User: The target is a DUF6894 domain-containing protein from Bradyrhizobium.

Target sequence: MPRYYFDLRDDTGVALDEEGLELASSRAVQAEAAKSVADMARDAIVSAPAAGGRQSMAIDVRDARGPVMQVNFSFAIETFRTPSTSRDH

Starting minibinder: PSRKEAIRKILEQAKEMKEILGLDPDFEASEEDVEDANGEYEGLKEGIYLFLVKYRSELGFLYRFWFIVDPVKEEVRLVKIDIERYIN

Structure prediction before any mutation:
Amino acid sequence: MPRYYFDLRDDTGVALDEEGLELASSRAVQAEAAKSVADMARDAIVSAPAAGGRQSMAIDVRDARGPVMQVNFSFAIETFRTPSTSRDH
Amino acid sequence: PSRKEAIRKILEQAKEMKEILGLDPDFEASEEDVEDANGEYEGLKEGIYLFLVKYRSELGFLYRFWFIVDPVKEEVRLVKIDIERYIN
């Protein structure tokens, strides 16, 4: 079974995946990459600075032959003079 | 695979990815949502085609799913996902 490595890249740097995962299909690789970015995006939104800012992150997927797939996530939070009740929805 | 067959496979894979990501099930992409993106990506091998499917979630995220189509290998493969949101 091929082994795939899911490197995390964000504004502060790159964390290389040294362990990897054995996955049987490209669909499984795609699902794992997407779920990982979605989880990190949720954490980034919850942890966003109160003053706002821009955050970006990526998962770079590779195997023994090289790059396989990339998932990118970016968002920006702009802070304006907010009303005292600032719930959106 | 023919162009139409490739588009059907792209739509199938996009639907599966939306389910994995938990995206709004009431929106389904159609053939007209599959954009020919050839020429937008430098470095593609000759004979490989690039397609793009966009989806905007209810939370304001824009998803771009990028697919390559290799007609010789009869392969349709998701190679890139871009997720973007501007929060005011």

Reply: The structures and binding outcomes here are computer predictions, not measurements.

User: Binder Ile87 rests against target Phe75 and Ile77 and makes a backbone hydrogen bond to Ala76. What does Ile87→Val do?

Reply: Predicted affinity is about the same, so the start remains the incumbent. Valine gives up those contacts and bonds to the backbone of target Glu78, which may offset the loss.

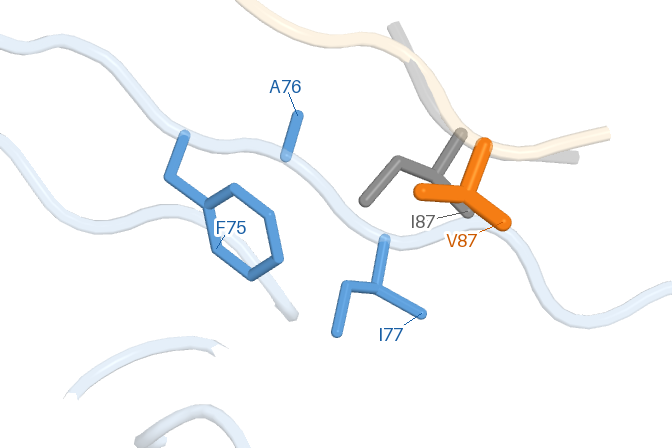
Ile87→Val beside target Phe75, Ala76 and Ile77, with the old side chain gray, the new one orange and target residues blue. Dashes in these pictures mark polar contacts in a single prediction; the text goes by what most predictions agree on, which may be fewer bonds.

User: And Lys80→Thr? This lysine, also in the binder's fourth strand, lies against target Gln70.

Reply: The mutant is predicted to bind better and becomes the incumbent. Threonine only grazes target Gln70 and Asn72, while binder Phe61 gains target Phe75 and binder Asn88 loses target Phe80. Threonine's preference for strands may matter more than its contacts.

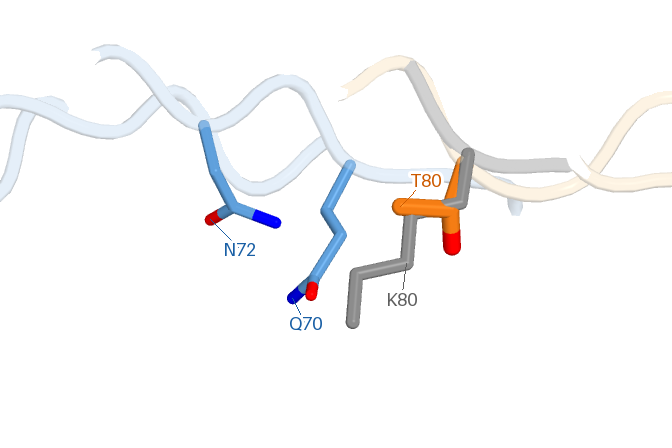
Lys80→Thr near target Gln70 and Asn72.

User: In the binder's first helix, Leu21 touches target Ala34. How does Leu21→Met fare?

Reply: It scores far below the incumbent, so leucine stays. Methionine still touches Ala34, and the backbone of binder Leu78 gains a hydrogen bond to target Gln30. These contacts do not explain the drop.

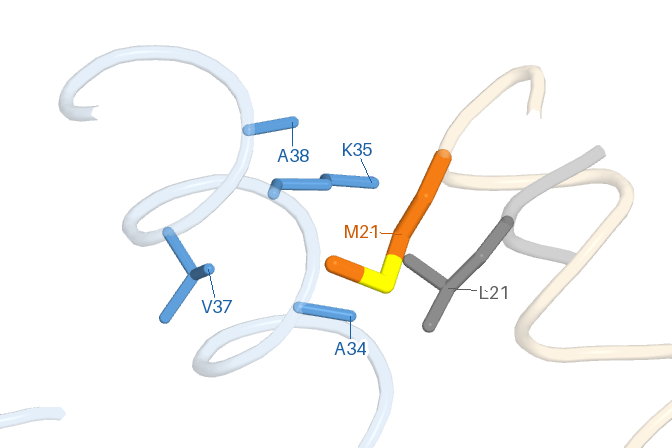
Leu21→Met with target Ala34, Lys35, Val37 and Ala38.

User: Binder Ile81 contacts target Met69 and Val71 and pairs with the backbone of Gln70 and Asn72. What about Ile81→Leu?

Reply: Predicted affinity is higher, and Leu81 is carried forward. It keeps the pairing and Val71 but leaves Met69. Binder Gln13 and Ile20 gain contacts on the target helix, while binder Phe61 loses some of its own. Moving the side-chain branch away from the backbone may let the two helices settle together.

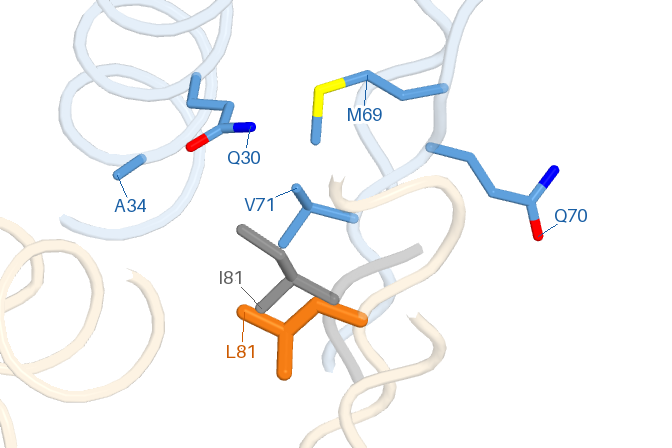
Ile81→Leu among target Gln30, Ala34, Met69, Gln70 and Val71.

User: Next is Asp82→His, where the binder's aspartate hydrogen-bonds to target Asn72.

Reply: This is expected to be a weaker binder and is set aside. Histidine bonds to Asn72 and leans on it, but binder Thr80 loses target Gln70, and binder Tyr86 its hydrogen bond to target Glu78. The bulkier ring may disturb the paired strands.

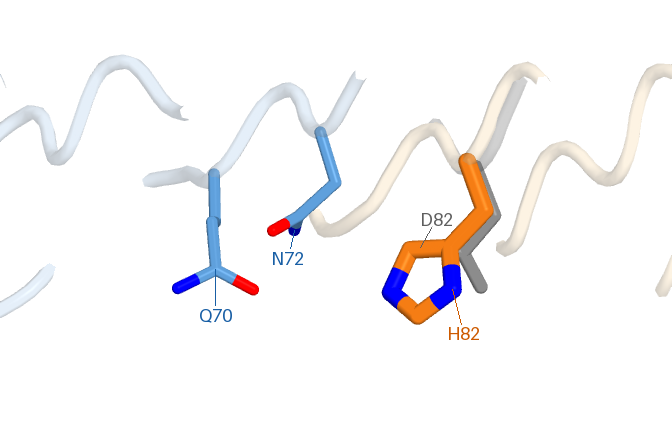
Asp82→His beside target Gln70 and Asn72.

User: What of Asp82→Asn/Arg85→Pro? Binder Asp82 has that bond to target Asn72, and binder Arg85 pairs with the target backbone at Ser74 and Ala76.

Reply: The double mutant is predicted to bind far worse, and neither substitution is kept. The binder shifts: Asn82 only brushes Asn72, Pro85 lies against target Phe75 without the pairing, and binder Thr80 and Tyr86 lose contacts. Proline lacks the amide hydrogen that strand pairing uses, a plausible cause, though neither substitution is isolated.

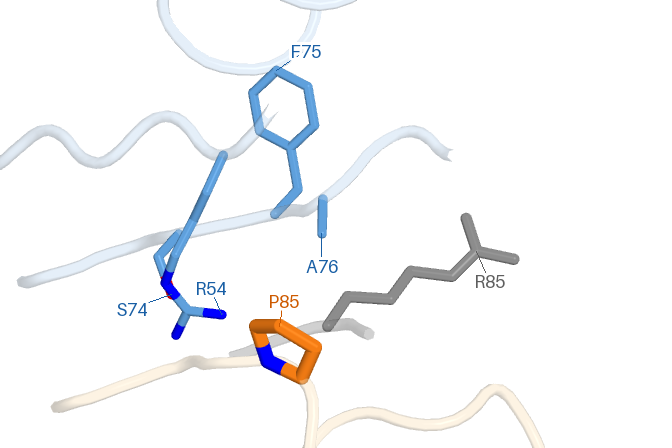
Arg85→Pro with target Arg54, Ser74, Phe75 and Ala76.

User: Earlier in that strand, binder Leu78 nestles against target Gln30 and Met69. What happens with Leu78→His?

Reply: Predicted affinity is far lower, so the incumbent stands. No reliable placement of the binder emerges, leaving its contacts unknown. A polar ring may be a poor replacement for an aliphatic side chain here.

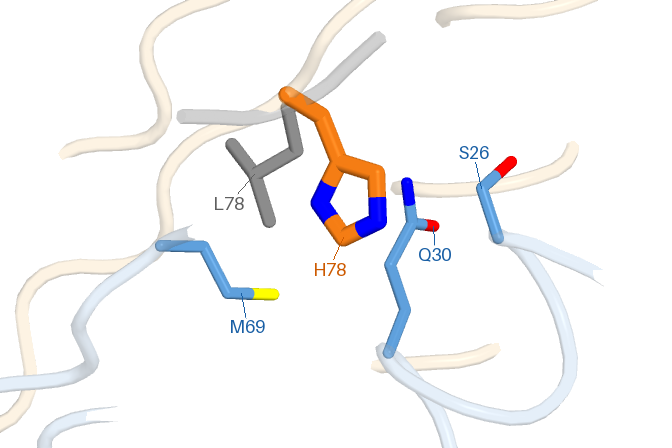
Leu78→His, overlaid on the earlier design's pose, near target Ser26, Gln30 and Met69.

User: And Leu81→Gly, at the binder leucine that meets target Val71 and pairs with Gln70 and Asn72?

Reply: The mutant scores far below the incumbent and is dropped. Its bound arrangement is too uncertain to interpret, but glycine removes a hydrophobic side chain and probably loosens the strand.

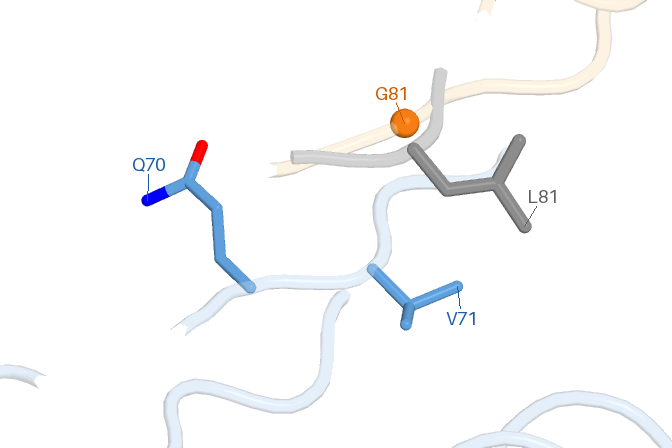
Leu81→Gly, overlaid on the earlier design's pose, beside target Gln70 and Val71.

User: Leu23, in a binder loop, touches target Phe73. What does Leu23→Phe give?

Reply: It is expected to be a stronger binder and takes over as incumbent. Phenylalanine keeps Phe73 and also reaches target Ala38 and Ala41, so the larger ring likely fills space between the target's helix and strand. Binder Leu78 gains a backbone hydrogen bond to target Gln30, while binder Leu21 loses one to target Arg42.

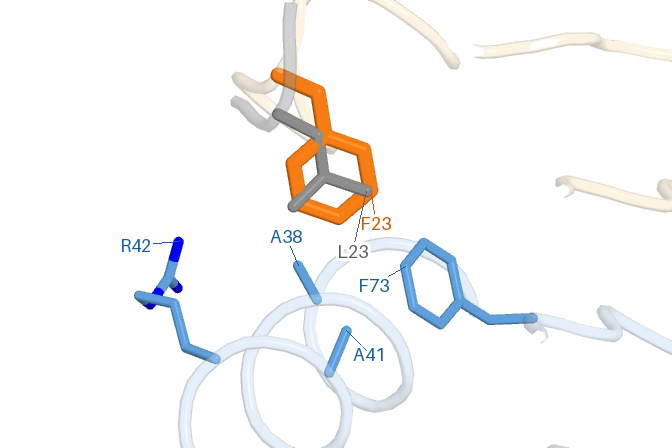
Leu23→Phe among target Ala38, Ala41, Arg42 and Phe73.

User: On this background, what about Leu81→Ile? The binder's leucine still touches target Val71 and pairs with Gln70 and Asn72.

Reply: The reversal is predicted to bind far worse, so Leu81 stays. Isoleucine keeps those contacts and regains target Met69, and binder Ile87 reaches target Ile45. Added contacts do not account for a loss, but both comparisons suggest that leucine's shape fits better.

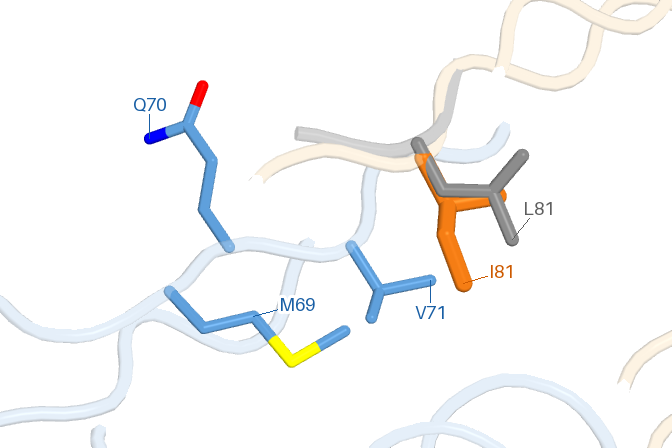
Leu81→Ile with target Met69, Gln70 and Val71.

User: How does Leu78→Tyr do? Binder Leu78 now has its backbone bond to target Gln30 as well as side-chain contacts with Gln30 and Met69.

Reply: Predicted affinity is much lower, and the substitution is discarded. Tyrosine touches both residues, but the bond to Gln30 disappears, as does one from binder Arg77 to the backbone of target Val68. Like histidine, it may be too bulky or rigid for this spot.

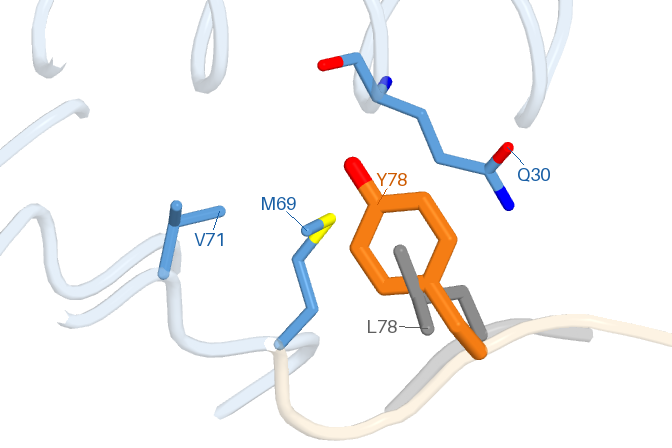
Leu78→Tyr near target Gln30, Met69 and Val71.

User: Consider Lys18→Val/Leu21→Met in the binder's first helix. Lys18 has no lasting target contact, and Leu21 touches target Ala34.

Reply: Together they score above the incumbent, and both are carried forward. Val18 stays off the target, while Met21 spreads across target Ala34, Val37 and Ala38 and bonds through its backbone to Arg42. Binder Arg77 and Thr80 lose contacts with target Val68 and Gln70. Methionine alone fared badly earlier, so the difference could come from Val18 or from the Leu81 and Phe23 now present.

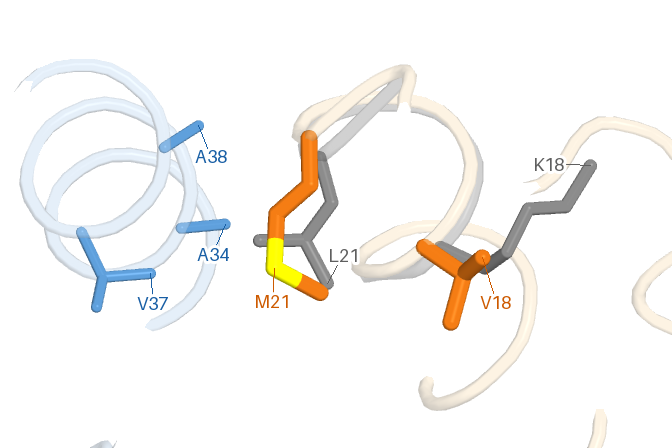
Lys18→Val/Leu21→Met with target Ala34, Val37 and Ala38.

User: What about Asp82→Ser, at the binder's hydrogen bond to target Asn72?

Reply: Predicted binding hardly changes, and Asp82 stays. Serine preserves the bond, and the backbone of binder Leu81 adds one to Asn72. A small polar group seems sufficient, even without charge.

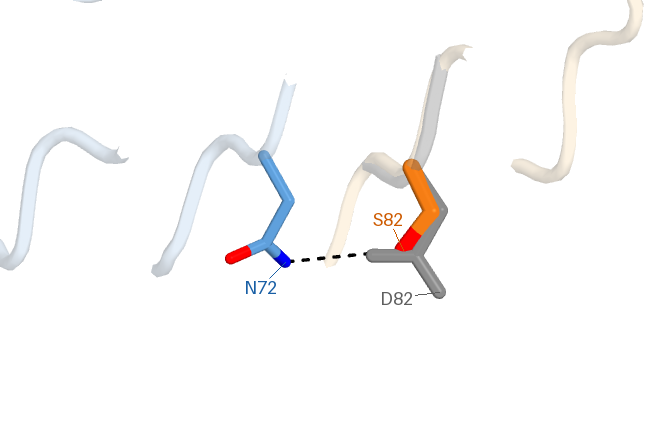
Asp82→Ser beside target Asn72.

User: Glu12, in the binder's first helix, just brushes target Arg27. Does Glu12→Asp matter?

Reply: It scores about level with the incumbent and is not adopted. The shorter aspartate has no persistent target contact, suggesting that the original one contributes little.

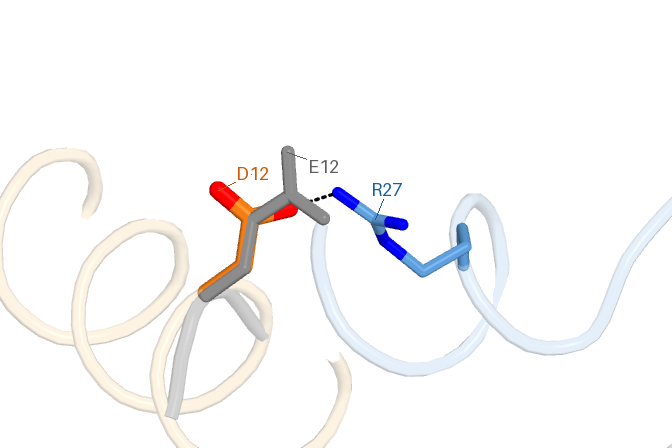
Glu12→Asp near target Arg27.

User: And Leu78→Val, where the binder meets target Gln30 and Met69?

Reply: Expected affinity is similar, so leucine remains. Valine holds both contacts and the backbone bond to Gln30, and binder Arg77 regains its bond to target Val68. The site apparently accepts a smaller aliphatic residue more readily than a ring.

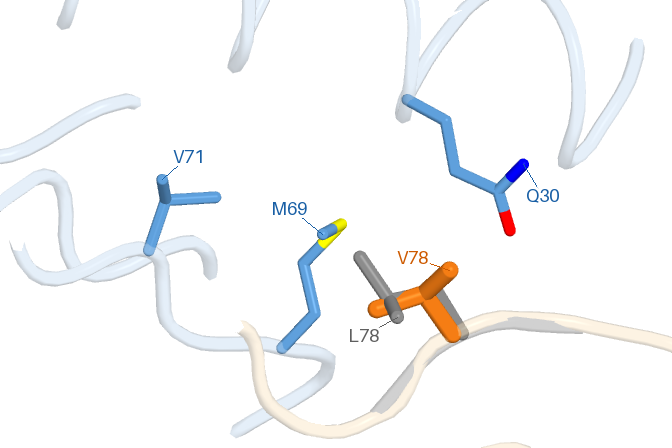
Leu78→Val with target Gln30, Met69 and Val71.

User: Binder Val79 pairs with the backbone of target Gln70. What does Val79→Trp do?

Reply: The mutant is predicted to bind about as well, leaving the incumbent in place. Tryptophan keeps the pairing and adds no contact, so this position probably works through its backbone.

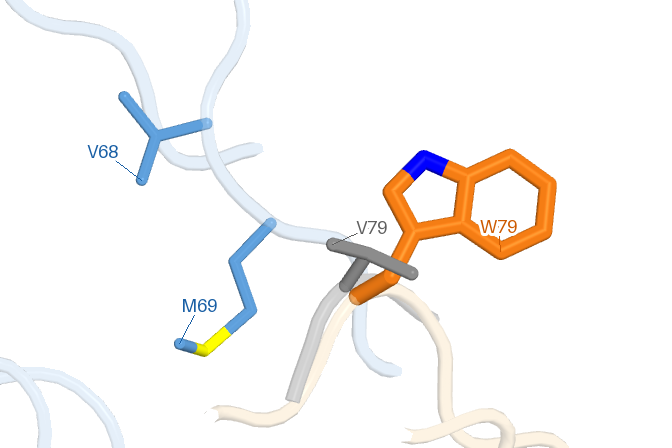
Val79→Trp near target Val68 and Met69.

User: In the binder's third strand, Phe61 leans on target Phe73. How about Phe61→Val?

Reply: Predicted affinity is essentially unchanged, and Phe61 is retained. Valine loses touch with the target, but binder Arg85 now meets Phe73 and binder Ile87 meets target Ile45, perhaps compensating.

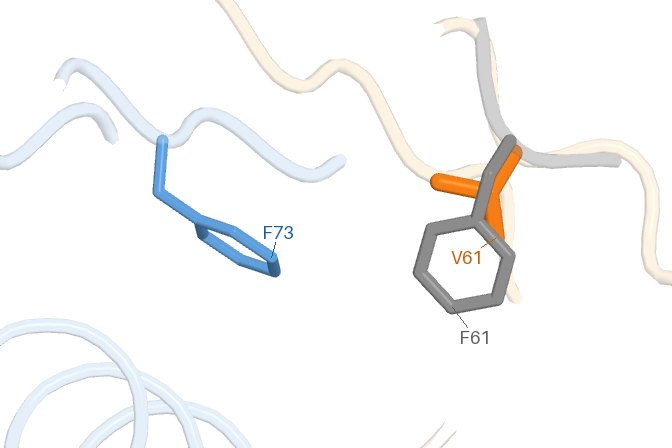
Phe61→Val beside target Phe73.

User: What follows from Leu81→His, given the binder leucine's contact with target Val71 and pairing with Gln70 and Asn72?

Reply: A much weaker binder is expected, so leucine is kept. Histidine retains those contacts and adds hydrogen bonds to Asn72, although binder Asp82 loses its own. Burying a polar ring at a hydrophobic site may cost more than the new bonds return.

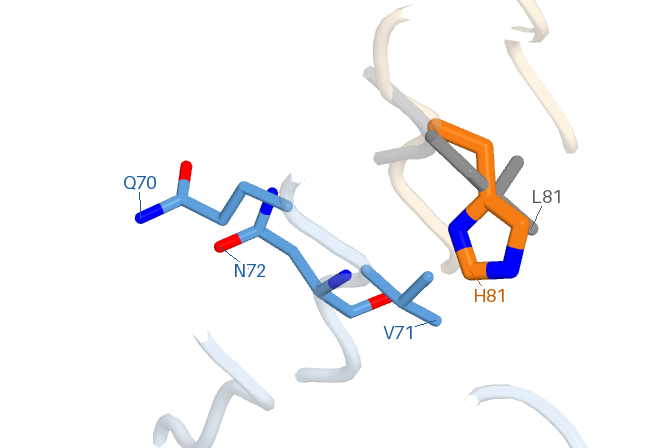
Leu81→His with target Gln70, Val71 and Asn72.

User: The binder's terminal Asn88 skims target Glu78 and Phe80. What about Asn88→His?

Reply: It scores on a par with the incumbent and is not taken up. Histidine only grazes Glu78, consistent with a loosely engaged chain end.

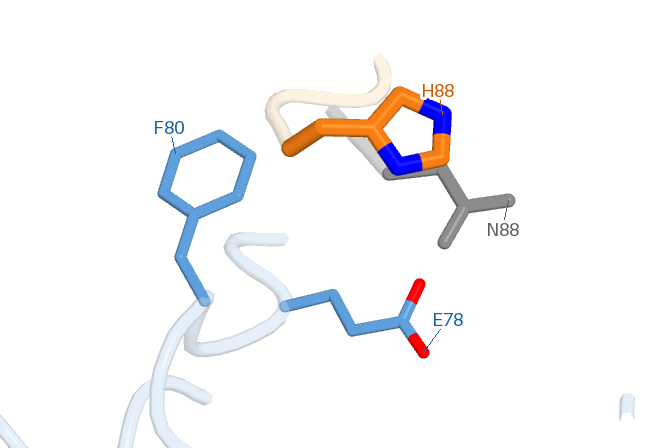
Asn88→His near target Glu78 and Phe80.

User: Which design is best overall?

Reply: The one carrying Lys18→Val/Leu21→Met/Leu23→Phe/Lys80→Thr/Ile81→Leu is predicted to bind far better than the start, with a confidently modelled interface.

Its sequence: PSRKEAIRKILEQAKEMVEIMGFDPDFEASEEDVEDANGEYEGLKEGIYLFLVKYRSELGFLYRFWFIVDPVKEEVRLVTLDIERYIN

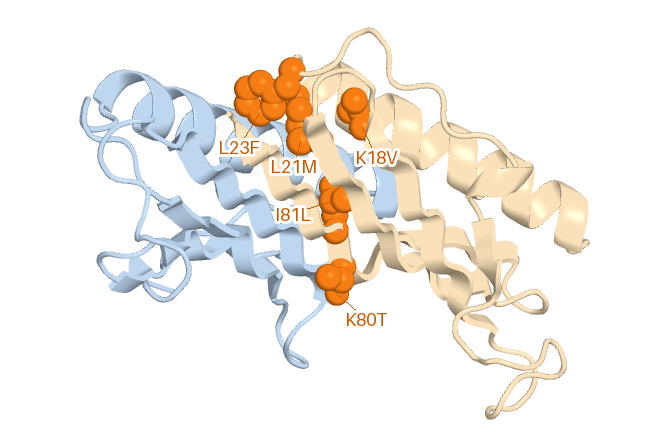
The whole final complex, with the target pale blue, the binder pale orange and side chains that differ from the start as orange spheres.

User: What does this target want from a binder?

Reply: The predictions favor a binder strand whose backbone at 79, 81, 83, 85 and 87 pairs along target Gln70 to Glu78. Beside it, binder Met17, Ile20 and Met21 cover the target's alanine-rich helix, and binder Glu16 forms a salt bridge with target Arg27.

On the binder, they favor leucine at 81, phenylalanine at 23, threonine at 80, leucine or valine at 78, and a small hydrogen-bonding residue at 82. Met21 is favored only in the design that also has Val18, Phe23 and Leu81. Positions 12, 61, 79, 87 and 88 tolerate the substitutions tried. The predictions argue against rings at 78, isoleucine, glycine or histidine at 81, histidine at 82, and probably proline within the pairing strand.